# A nanobody against a thioredoxin-like fold protein

The target is a thioredoxin-like fold domain-containing protein from Rhodobacterales.

Target sequence: MTRHIFPALMLWAMTAVATPALADPRLVMVEQPGCVYCARWDAEIAPIYPKTAEGRFAPLLRADLRADPPDGIIYDRPVSFTPTFVLIDDGHELARIEGYPGDNFFWSLLEQMLRDHTGFEPAPS

Starting nanobody, numbered sequentially along the chain: QVQLQESGGGLVQAGGSLTLSCAVSGLISSILILGWFRQAPGKEREFVAAIFVSRGRTYYTDSVKGRFTISRDNAKNTVFLQMNSLKPEDTAVYYCAAHSRSRGVANEPTGMFDYWGQGTQVTVSS

Structure prediction before any mutation:
């Protein structure tokens, strides 16, 4: 009566649950007080970042250069340069961008890093 | 490993046009960005234009937008800078540059580029 229905429903539910664990990238911005290029990124990029495909795919997390990494996050090597943007998936570093060379470069560098290291699909040009 | 050779510089009257070329050789598959920089006497080298190899996106400094166009000929491994409506303030040595896969990013565009040509002089007379 009940045994034949439960196995089929459980299999479909289990496949749906596995998806969220694969799509948990974060972009960690390592910053410090007095960083001129951090301030420039905050003025030019930060207001629009959460509204972009990139920003929704890898939500921003801020970290301080002089503090330990945020809980559950492991860098591949020490961060010694600000701003540094560390691409994190499942708490581990996949890649990083060390610096902010201006908005002209940032978006394309970020898109390339996301494409190279994750399943990110950019919007059609 | 990557060599860059500029050509096409010269003397031109204000309002005129020039096309700069940059022949790219060596480990071309390592190049992610190709660009043009310029340096006027007594000034720091400044960014002019760049093209991303993977998707062909282009970027320009504000003072050249609408007048300069960067492009590539992939078959000939050549990058071009078409310069129109030239002004005396465009007078500079123009450098071709490449950002390779092994180079880190930097806080200044100049610091991103690890390969440089020798430069070609552009002089715009009034």
């Amino acid at each position: 009566m009940t045994r034949h229905i439960f196995p089929a429903l459980m299999l479909w539910a289990m496949t749906a649950v596995a998806t969220p664990a694969l799509a948990d990238p974060r972009l960690v911005m390592v910053e410090q007080p007095g960083c001129v290029y951090c301030a420039r990124w905050d003025a030019e990029i930060a207001p629009i970042y959460p509204k972009t495909a990139e920003g929704r795919f890898a939500p921003l997390l801020r970290a301080d250069l002089r503090a330990d990494p945020p809980d559950g996050i492991i860098y591949d090597r020490p961060v010694s340069f600000t701003p540094t943007f560390v691409l994190i998936d499942d708490g581990h570093e996949l890649a990083r961008i060390e610096g902010y060379p201006g908005d002209n470069f940032f978006w394309s560098l970020l898109e390339q890093m996301l494409r190279d290291h994750t399943g990110f699909e950019p919007a059609p040009s | 490993q990557v060599q860059l050779q500029e050509s096409g510089g010269g003397l031109v009257q204000a309002g005129g046009s020039l096309t700069l070329s940059c022949a790219v050789s060596g480990l071309i598959s390592s190049i992610l960005i190709l660009g043009w920089f310029r340096q006027a006497p007594g000034k720091e080298r400044e960014f002019v234009a760049a093209i991303f190899v993977s998707r062909g996106r282009t970027y320009y400094t504000d003072s050249v937008k609408g007048r300069f166009t960067i492009s590539r000929d992939n078959a000939k491994n050549t990058v071009f800078l078409q310069m129109n409506s030239l002004k005396p303030e465009d007078t500079a040595v123009y450098y071709c540059a490449a950002h390779s896969r092994s180079r880190g990013v930097a806080n200044e565009p100049t610091g991103m580029f690890d390969y440089w040509g020798q430069g070609t002089q552009v002089t715009v007379s009034s």

All structures and binding outcomes here are computed predictions, not measurements.

## 1. Leu32→Phe/Phe52→Leu/Phe113→Tyr

In the starting binder, the first reference, Leu32 grazes target Gln112. CDR2's Phe52 rests on the target's helical Phe105, Ser108 and Leu109, and CDR3's Phe113 also meets Phe105.

This design will presumably bind far more weakly than the reference. It finds no reliable pose. Disturbed packing around target Phe105 is a plausible cause, but no mutation can be singled out.

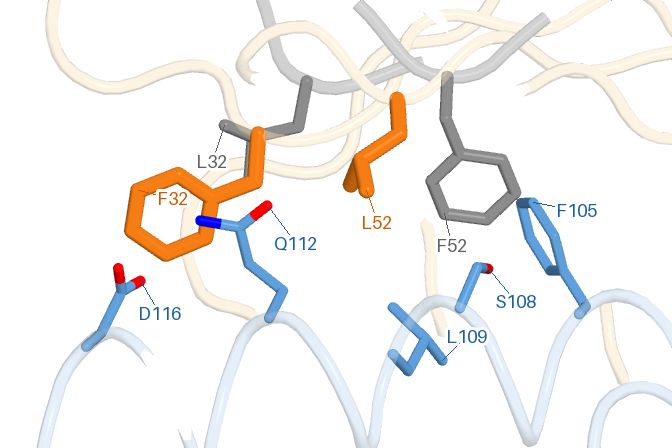
Phe52→Leu and Leu32→Phe near target Phe105, Leu109 and Gln112, with old side chains gray, new ones orange and target residues blue. Dashes in these pictures mark polar contacts in a single prediction; the text follows the consensus of the predictions, so the two can differ.

## 2. Ala106→Gly

Ala106 in CDR3 pairs its backbone with that of target strand residue Glu98.

Predicted affinity is essentially flat, and the reference stands. Glycine keeps the pairing and adds a backbone hydrogen bond to target Tyr100, suggesting that the methyl group matters little.

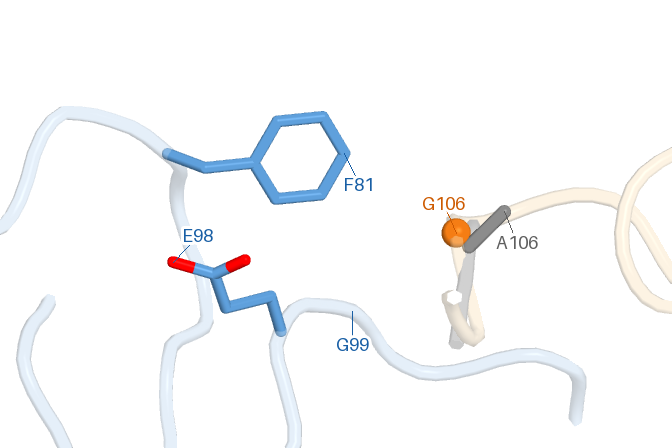
Ala106→Gly beside target Phe81, Glu98 and Gly99.

## 3. Tyr59→His

CDR2's Tyr59 lies against target Asn104 and Ser108, hydrogen-bonding to the former's backbone and to the latter.

Carrying His59, the nanobody is probably a stronger binder, and it becomes the reference. Histidine preserves these interactions, while binder Phe47 gains contact with Asn104 and binder Arg55 stops packing on target Glu111. The smaller polar ring may fit better, though the contacts do not clearly explain the gain.

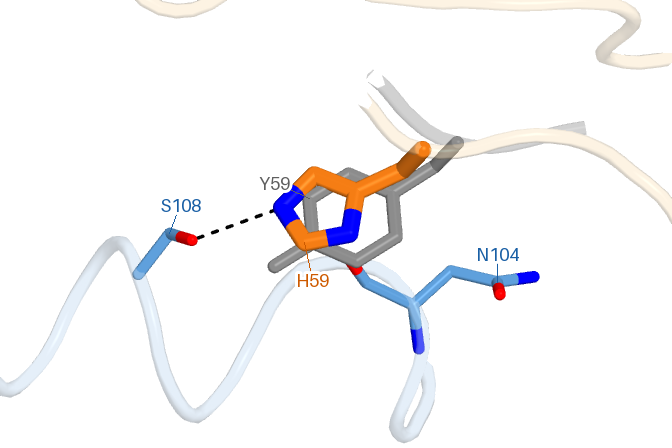
Tyr59→His beside target Asn104 and Ser108.

## 4. Arg55→Gly

Arg55 in CDR2 leans against target Arg115, bringing positive charges together.

The binder bearing Gly55 is predicted to engage less tightly and is set aside. Glycine makes no lasting target contact. Lost packing, or a floppier loop, presumably outweighs any relief from repulsion.

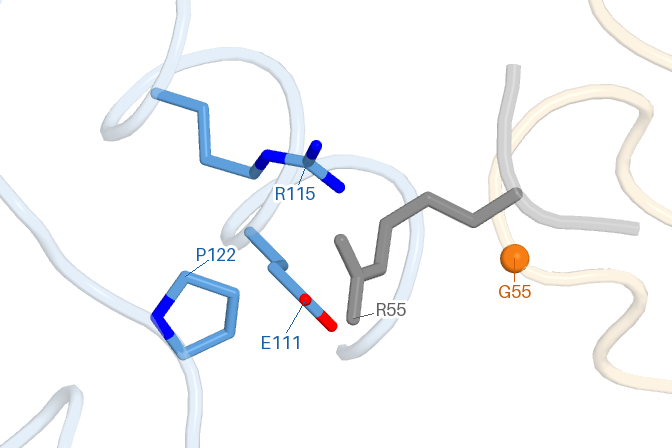
Arg55→Gly near target Glu111 and Arg115.

## 5. Asn107→Ser

CDR3's Asn107 nestles against target Tyr37 and Phe81 and hydrogen-bonds to the backbones of Thr82 and Tyr100.

The modelled grip loosens sharply, so Asn107 stays. Serine retains only the Tyr37 contact, and binder Phe47 and Glu108 also lose packing. It is probably too short to bridge the target loops as the amide does.

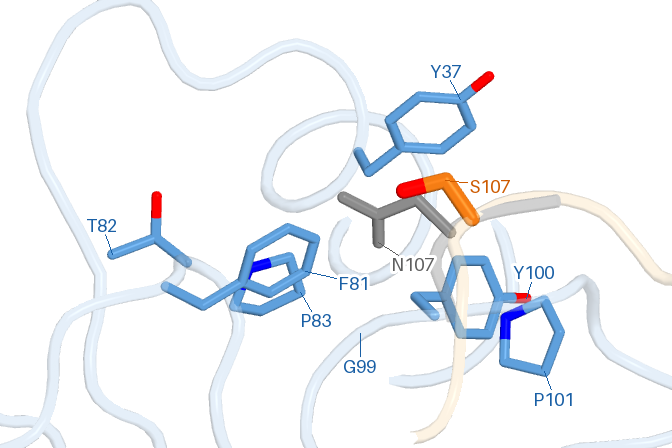
Asn107→Ser among target Tyr37, Phe81, Thr82 and Tyr100.

## 6. Val105→Leu/Glu108→Ile/Pro109→Tyr

In CDR3, Val105 touches target Ile97, Pro101 and Leu109. Glu108 packs and hydrogen-bonds with target Tyr37, and Pro109 meets target Phe105.

Binding will presumably be much weaker, and the design is dropped. No convincing pose emerges. Isoleucine cannot supply glutamate's hydrogen bond, and the larger side chains may crowd the loop.

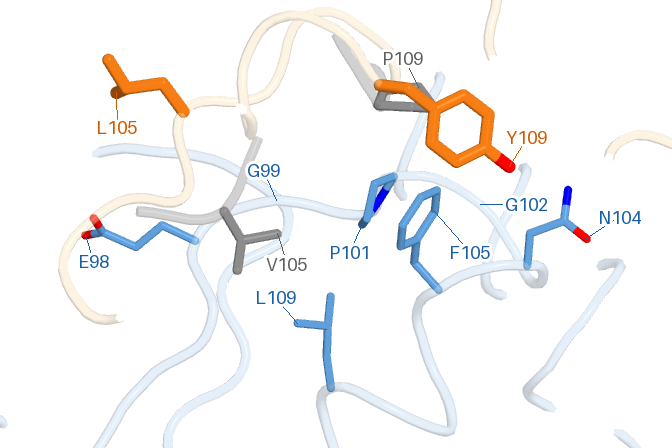
Val105→Leu and Pro109→Tyr, overlaid on the reference pose, near target Pro101, Phe105 and Leu109.

## 7. Phe52→Asp/Ser54→Lys/Arg55→Leu

All lie in CDR2: Phe52 covers target Phe105, Ser108 and Leu109, Ser54 brushes Gln112, and Arg55 abuts Arg115.

Predicted affinity falls, leaving the reference unchanged. Asp52 touches only Ser108. Lys54 and binder Arg101 form salt bridges with target Asp116, and Leu55 contacts Glu111 and Arg115. These gains apparently cannot offset trading an aromatic ring for a charge beside a hydrophobic patch.

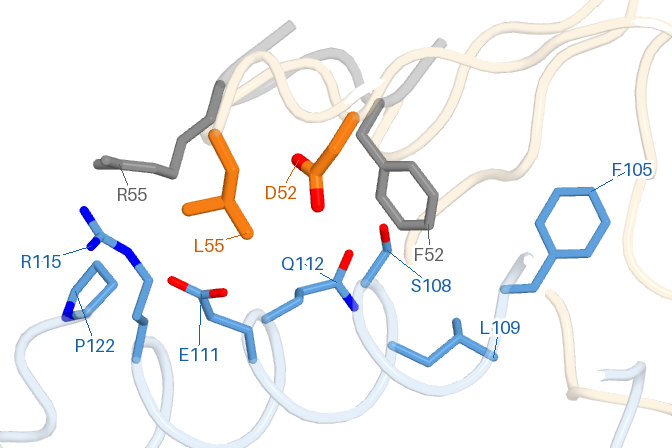
Arg55→Leu and Phe52→Asp near target Phe105, Leu109, Glu111 and Arg115.

## 8. His59→Tyr/Ala106→Gly/Asn107→His

His59 bonds to target Asn104 and Ser108, Ala106 now only skims Glu98 through Pro101, and Asn107 links Thr82 and Tyr100.

This is probably a weaker binder and is not kept. Tyr59 makes histidine's contacts, and Gly106 pairs with the target backbone. His107 keeps the Tyr100 bond and reaches Gly99, but misses Thr82. Since tyrosine was already the less favored choice at 59, His107 need not explain the whole loss.

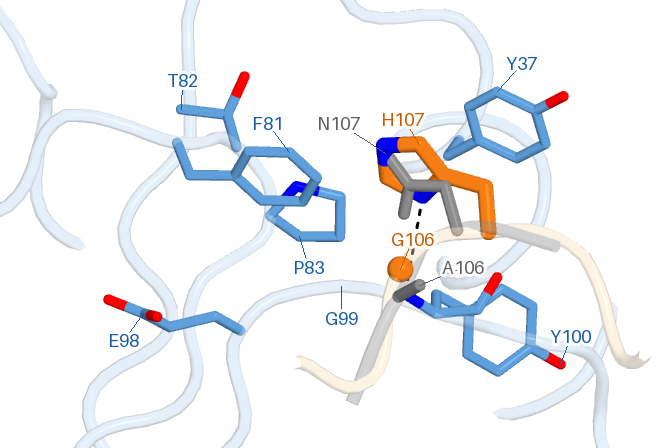
Asn107→His and Ala106→Gly near target Phe81, Thr82, Glu98 and Tyr100.

## 9. Val53→Leu/Arg55→Tyr/Pro109→Ile

CDR2's Val53 has no persistent target contact, Arg55 faces target Arg115, and Pro109 touches target Phe105.

The resulting binder is expected to engage more tightly and becomes the reference. Tyr55 lies along target Gln112 and Arg115 and hydrogen-bonds to Asp116, plausibly providing packing without repulsion. Ile109 reaches Pro101 as well as Phe105. Leu53 stays out of contact, and binder Asn107 loses its Thr82 bond. The gain belongs to the mutations as a set.

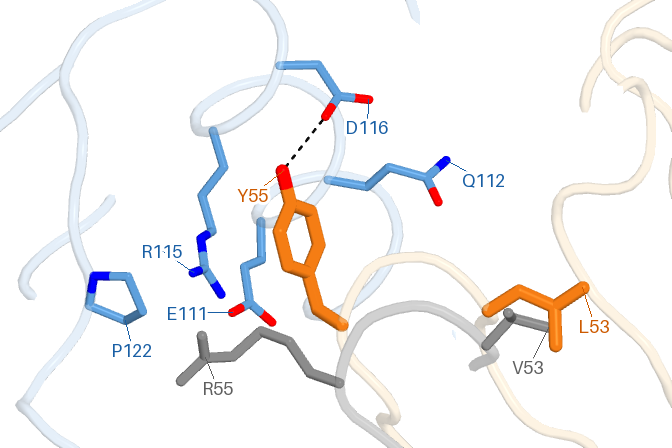
Arg55→Tyr and Val53→Leu near target Gln112, Arg115 and Asp116.

## 10. Phe52→Tyr/Tyr55→Leu/Phe113→Leu

Binder Phe52 and Phe113 both contact target Phe105, while Tyr55 bonds to Asp116.

The predicted grip slackens greatly, and the reference holds. The design has no dependable pose. A hydroxyl added at a hydrophobic contact, a lost hydrogen bond and a missing ring at 113 could each contribute.

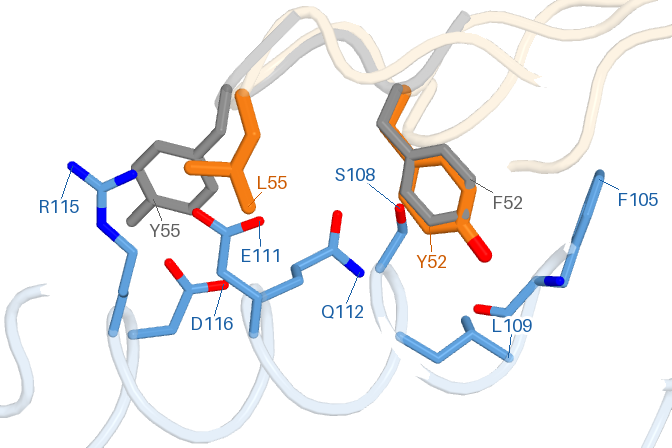
Phe52→Tyr and Tyr55→Leu, overlaid on the reference pose, near target Phe105, Leu109 and Asp116.

## 11. Arg57→His/His59→Ile/Asn107→Val

CDR2's Arg57 touches target Ser108 and forms a salt bridge with Glu111, close to positive Arg115. His59 bonds to Asn104 and Ser108, and Asn107 to Tyr100.

This variant will presumably bind far less well and is discarded. His57 bonds to Ser108 but gives up the salt bridge. Ile59 and Val107 keep some packing without their predecessors' hydrogen bonds, and binder Tyr55 loses its Asp116 bond. Nonpolar contact seems a poor substitute here.

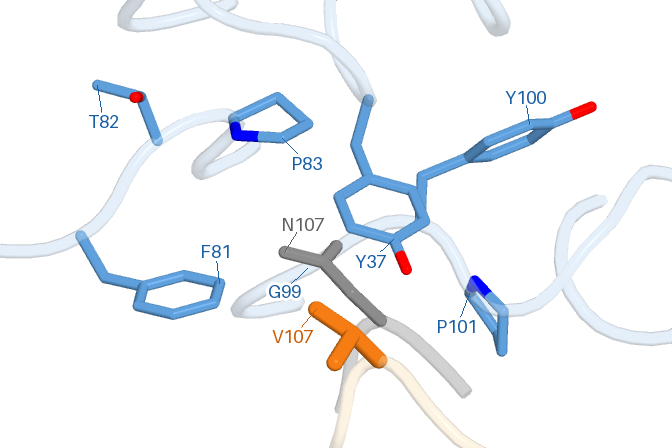
Asn107→Val among target Tyr37, Phe81 and Tyr100.

## 12. Tyr55→Leu/Asn107→Lys/Ile109→Pro

Tyr55 bonds to target Asp116, Asn107 sits by Tyr37, Phe81 and Tyr100, and Ile109 covers Pro101 and Phe105.

Computed affinity drops steeply, and none of the mutations is retained. Leu55 packs along the target helix without hydrogen bonding, and Pro109 makes only glancing contact. Lys107 touches just Tyr37, which loses its bond to binder Glu108. Lysine probably fits the asparagine site poorly.

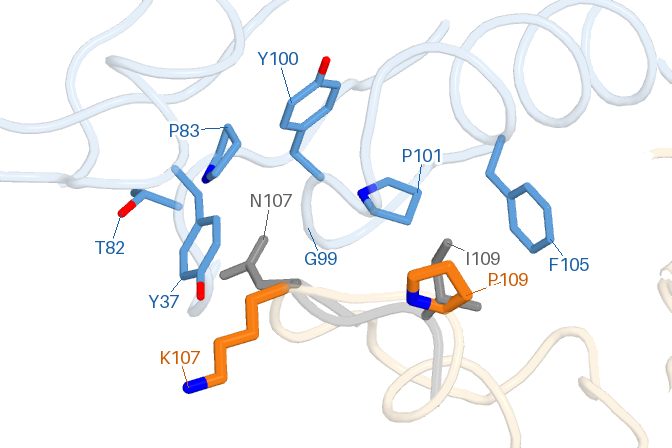
Asn107→Lys and Ile109→Pro near target Tyr37, Tyr100, Pro101 and Phe105.

## 13. Phe52→Tyr/His59→Pro/Phe113→Leu

All three original side chains touch target Phe105, and His59 also bonds to Asn104 and Ser108.

With these mutations, the nanobody is probably a much weaker binder, so the reference remains. No pose is trustworthy. Proline cannot reproduce histidine's bonds and may distort the backbone, although design 10 shares the other mutations and fares poorly without it.

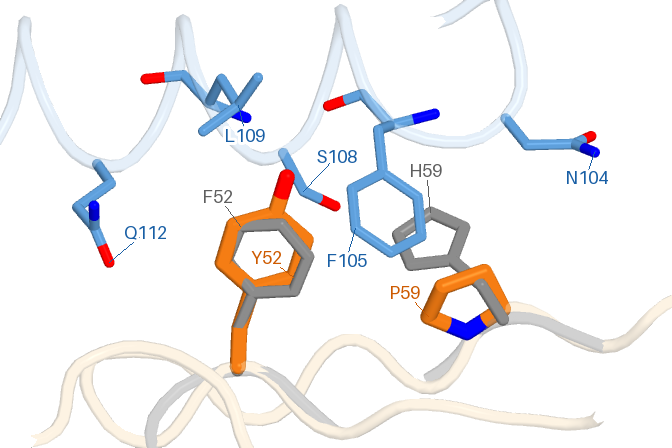
Phe52→Tyr and His59→Pro, overlaid on the reference pose, near target Asn104, Phe105 and Ser108.

## 14. Ser54→Lys/Arg57→Asn/Val105→Ala

Ser54 grazes target Gln112, Arg57 pairs with Glu111 near Arg115, and Val105 contacts Ile97, Glu98, Gly99, Pro101 and Leu109.

The binder bearing these mutations is predicted to hold more tightly and becomes the reference. Lys54 forms a salt bridge with target Asp116, and neutral Asn57 hydrogen-bonds to Glu111 without repelling Arg115. Ala105 settles against Phe81 and Glu98, and binder Asn107 regains its Thr82 bond. Better charge matching and a roomier fit for CDR3 may both help.

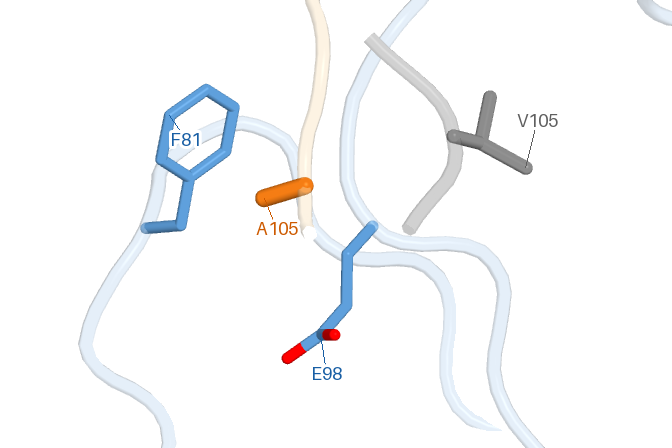
Val105→Ala beside target Phe81 and Glu98, with the earlier binder overlaid on this design's pose.

## 15. Lys54→Gly/Asn57→Leu/Ile109→Phe

Lys54 pairs with target Asp116, Asn57 bonds to Glu111, and Ile109 rests on Phe105.

The modelled grip weakens drastically, and the design is passed over. It lacks a credible pose. Glycine and leucine cannot make those polar links, and phenylalanine may be too bulky at 109.

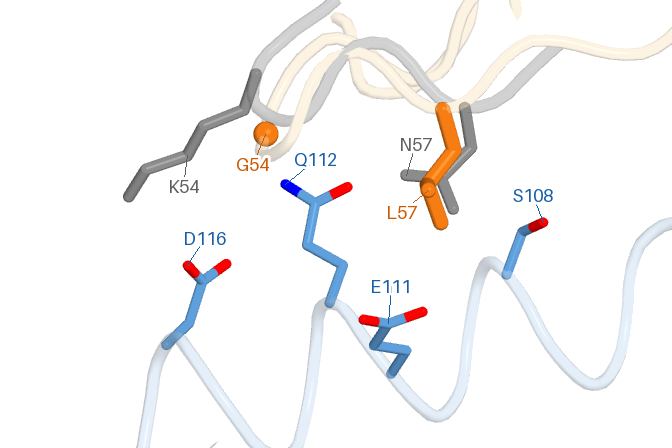
Asn57→Leu and Lys54→Gly near target Ser108, Glu111 and Asp116.

## 16. Phe52→Ile/Ala106→Lys/Ile109→Val

Phe52 spans target Phe105, Ser108 and Leu109, Ala106 pairs with the Glu98 backbone, and Ile109 touches Phe105.

Binding will presumably be far weaker, so the reference is kept. Lys106 preserves the pairing, and Val109 contacts Pro101 and Phe105. Ile52, however, touches only Ser108 and Gln112, while binder Phe47 and Ala50 also leave Phe105. The loosened hydrophobic cluster is the likeliest cause.

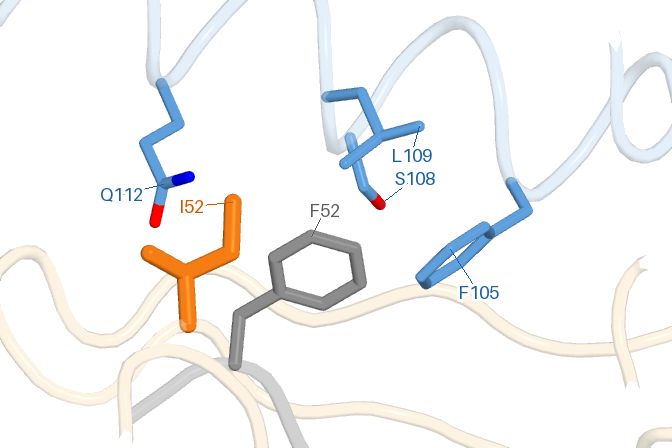
Phe52→Ile near target Phe105, Ser108, Leu109 and Gln112.

## 17. Phe52→Leu/Tyr55→Asp/Ala106→Pro

Phe52 covers the patch around target Phe105, Tyr55 bonds to Asp116, and Ala106 pairs with Glu98.

Predicted affinity plunges, and the reference stands. No reliable pose is found. Leucine removes the aromatic ring, aspartate may repel target Asp116, and proline lacks the amide hydrogen often needed for backbone pairing.

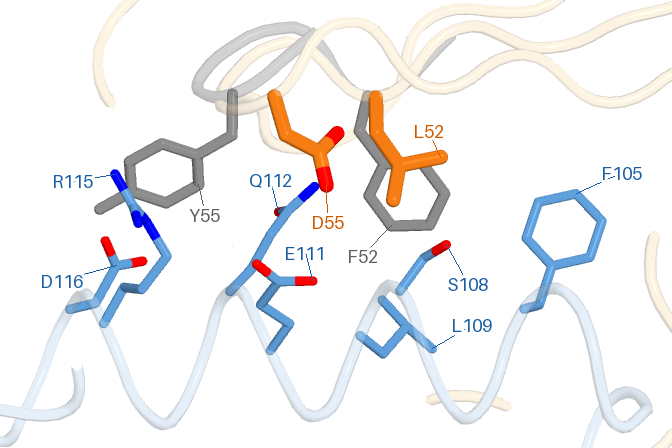
Phe52→Leu and Tyr55→Asp near target Phe105, Arg115 and Asp116.

## What the target asks of a binder

Design 14, which carries forward the mutations of designs 3 and 9, is the best overall. It has a confidently modelled interface and is predicted to bind far more strongly than the starting nanobody.

Final sequence: QVQLQESGGGLVQAGGSLTLSCAVSGLISSILILGWFRQAPGKEREFVAAIFLKYGNTHYTDSVKGRFTISRDNAKNTVFLQMNSLKPEDTAVYYCAAHSRSRGAANEITGMFDYWGQGTQVTVSS

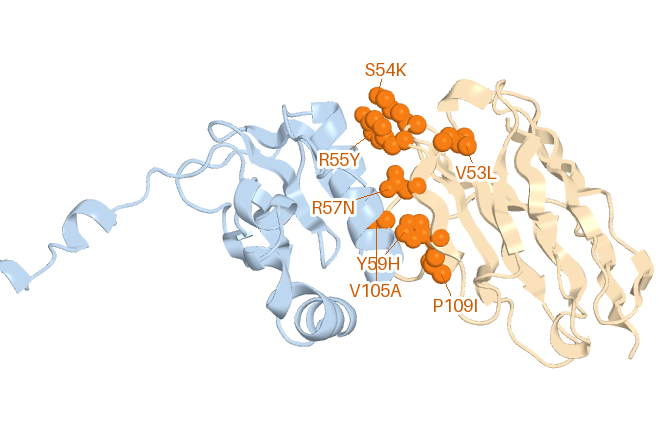
The final complex, with the target pale blue, the binder pale orange and side chains that differ from the start as orange spheres.

The predictions favor a hydrophobic cluster around target Phe105, built from binder Ile33, Phe47, Ala50, Phe52, Ile109, Met112 and Phe113. Every design replacing Phe52 fares worse, though each also carries other mutations.

In CDR3, they favor Asn107, whose amide suits the backbones of target Thr82 and Tyr100. Beside it, Glu108 bonds to target Tyr37, and alanine or glycine at 106 pairs with Glu98. Along the target's helical face, they favor a compact polar ring in binder His59 and, as parts of combined changes, Lys54 and Tyr55 toward Asp116 and neutral Asn57 toward Glu111.

They disfavor shortening Asn107 to serine or stripping the side chain from position 55. Less directly, they argue against any tested replacement of Phe52 or Asn107, large aromatics at 109, and nonpolar residues at 57 and 59.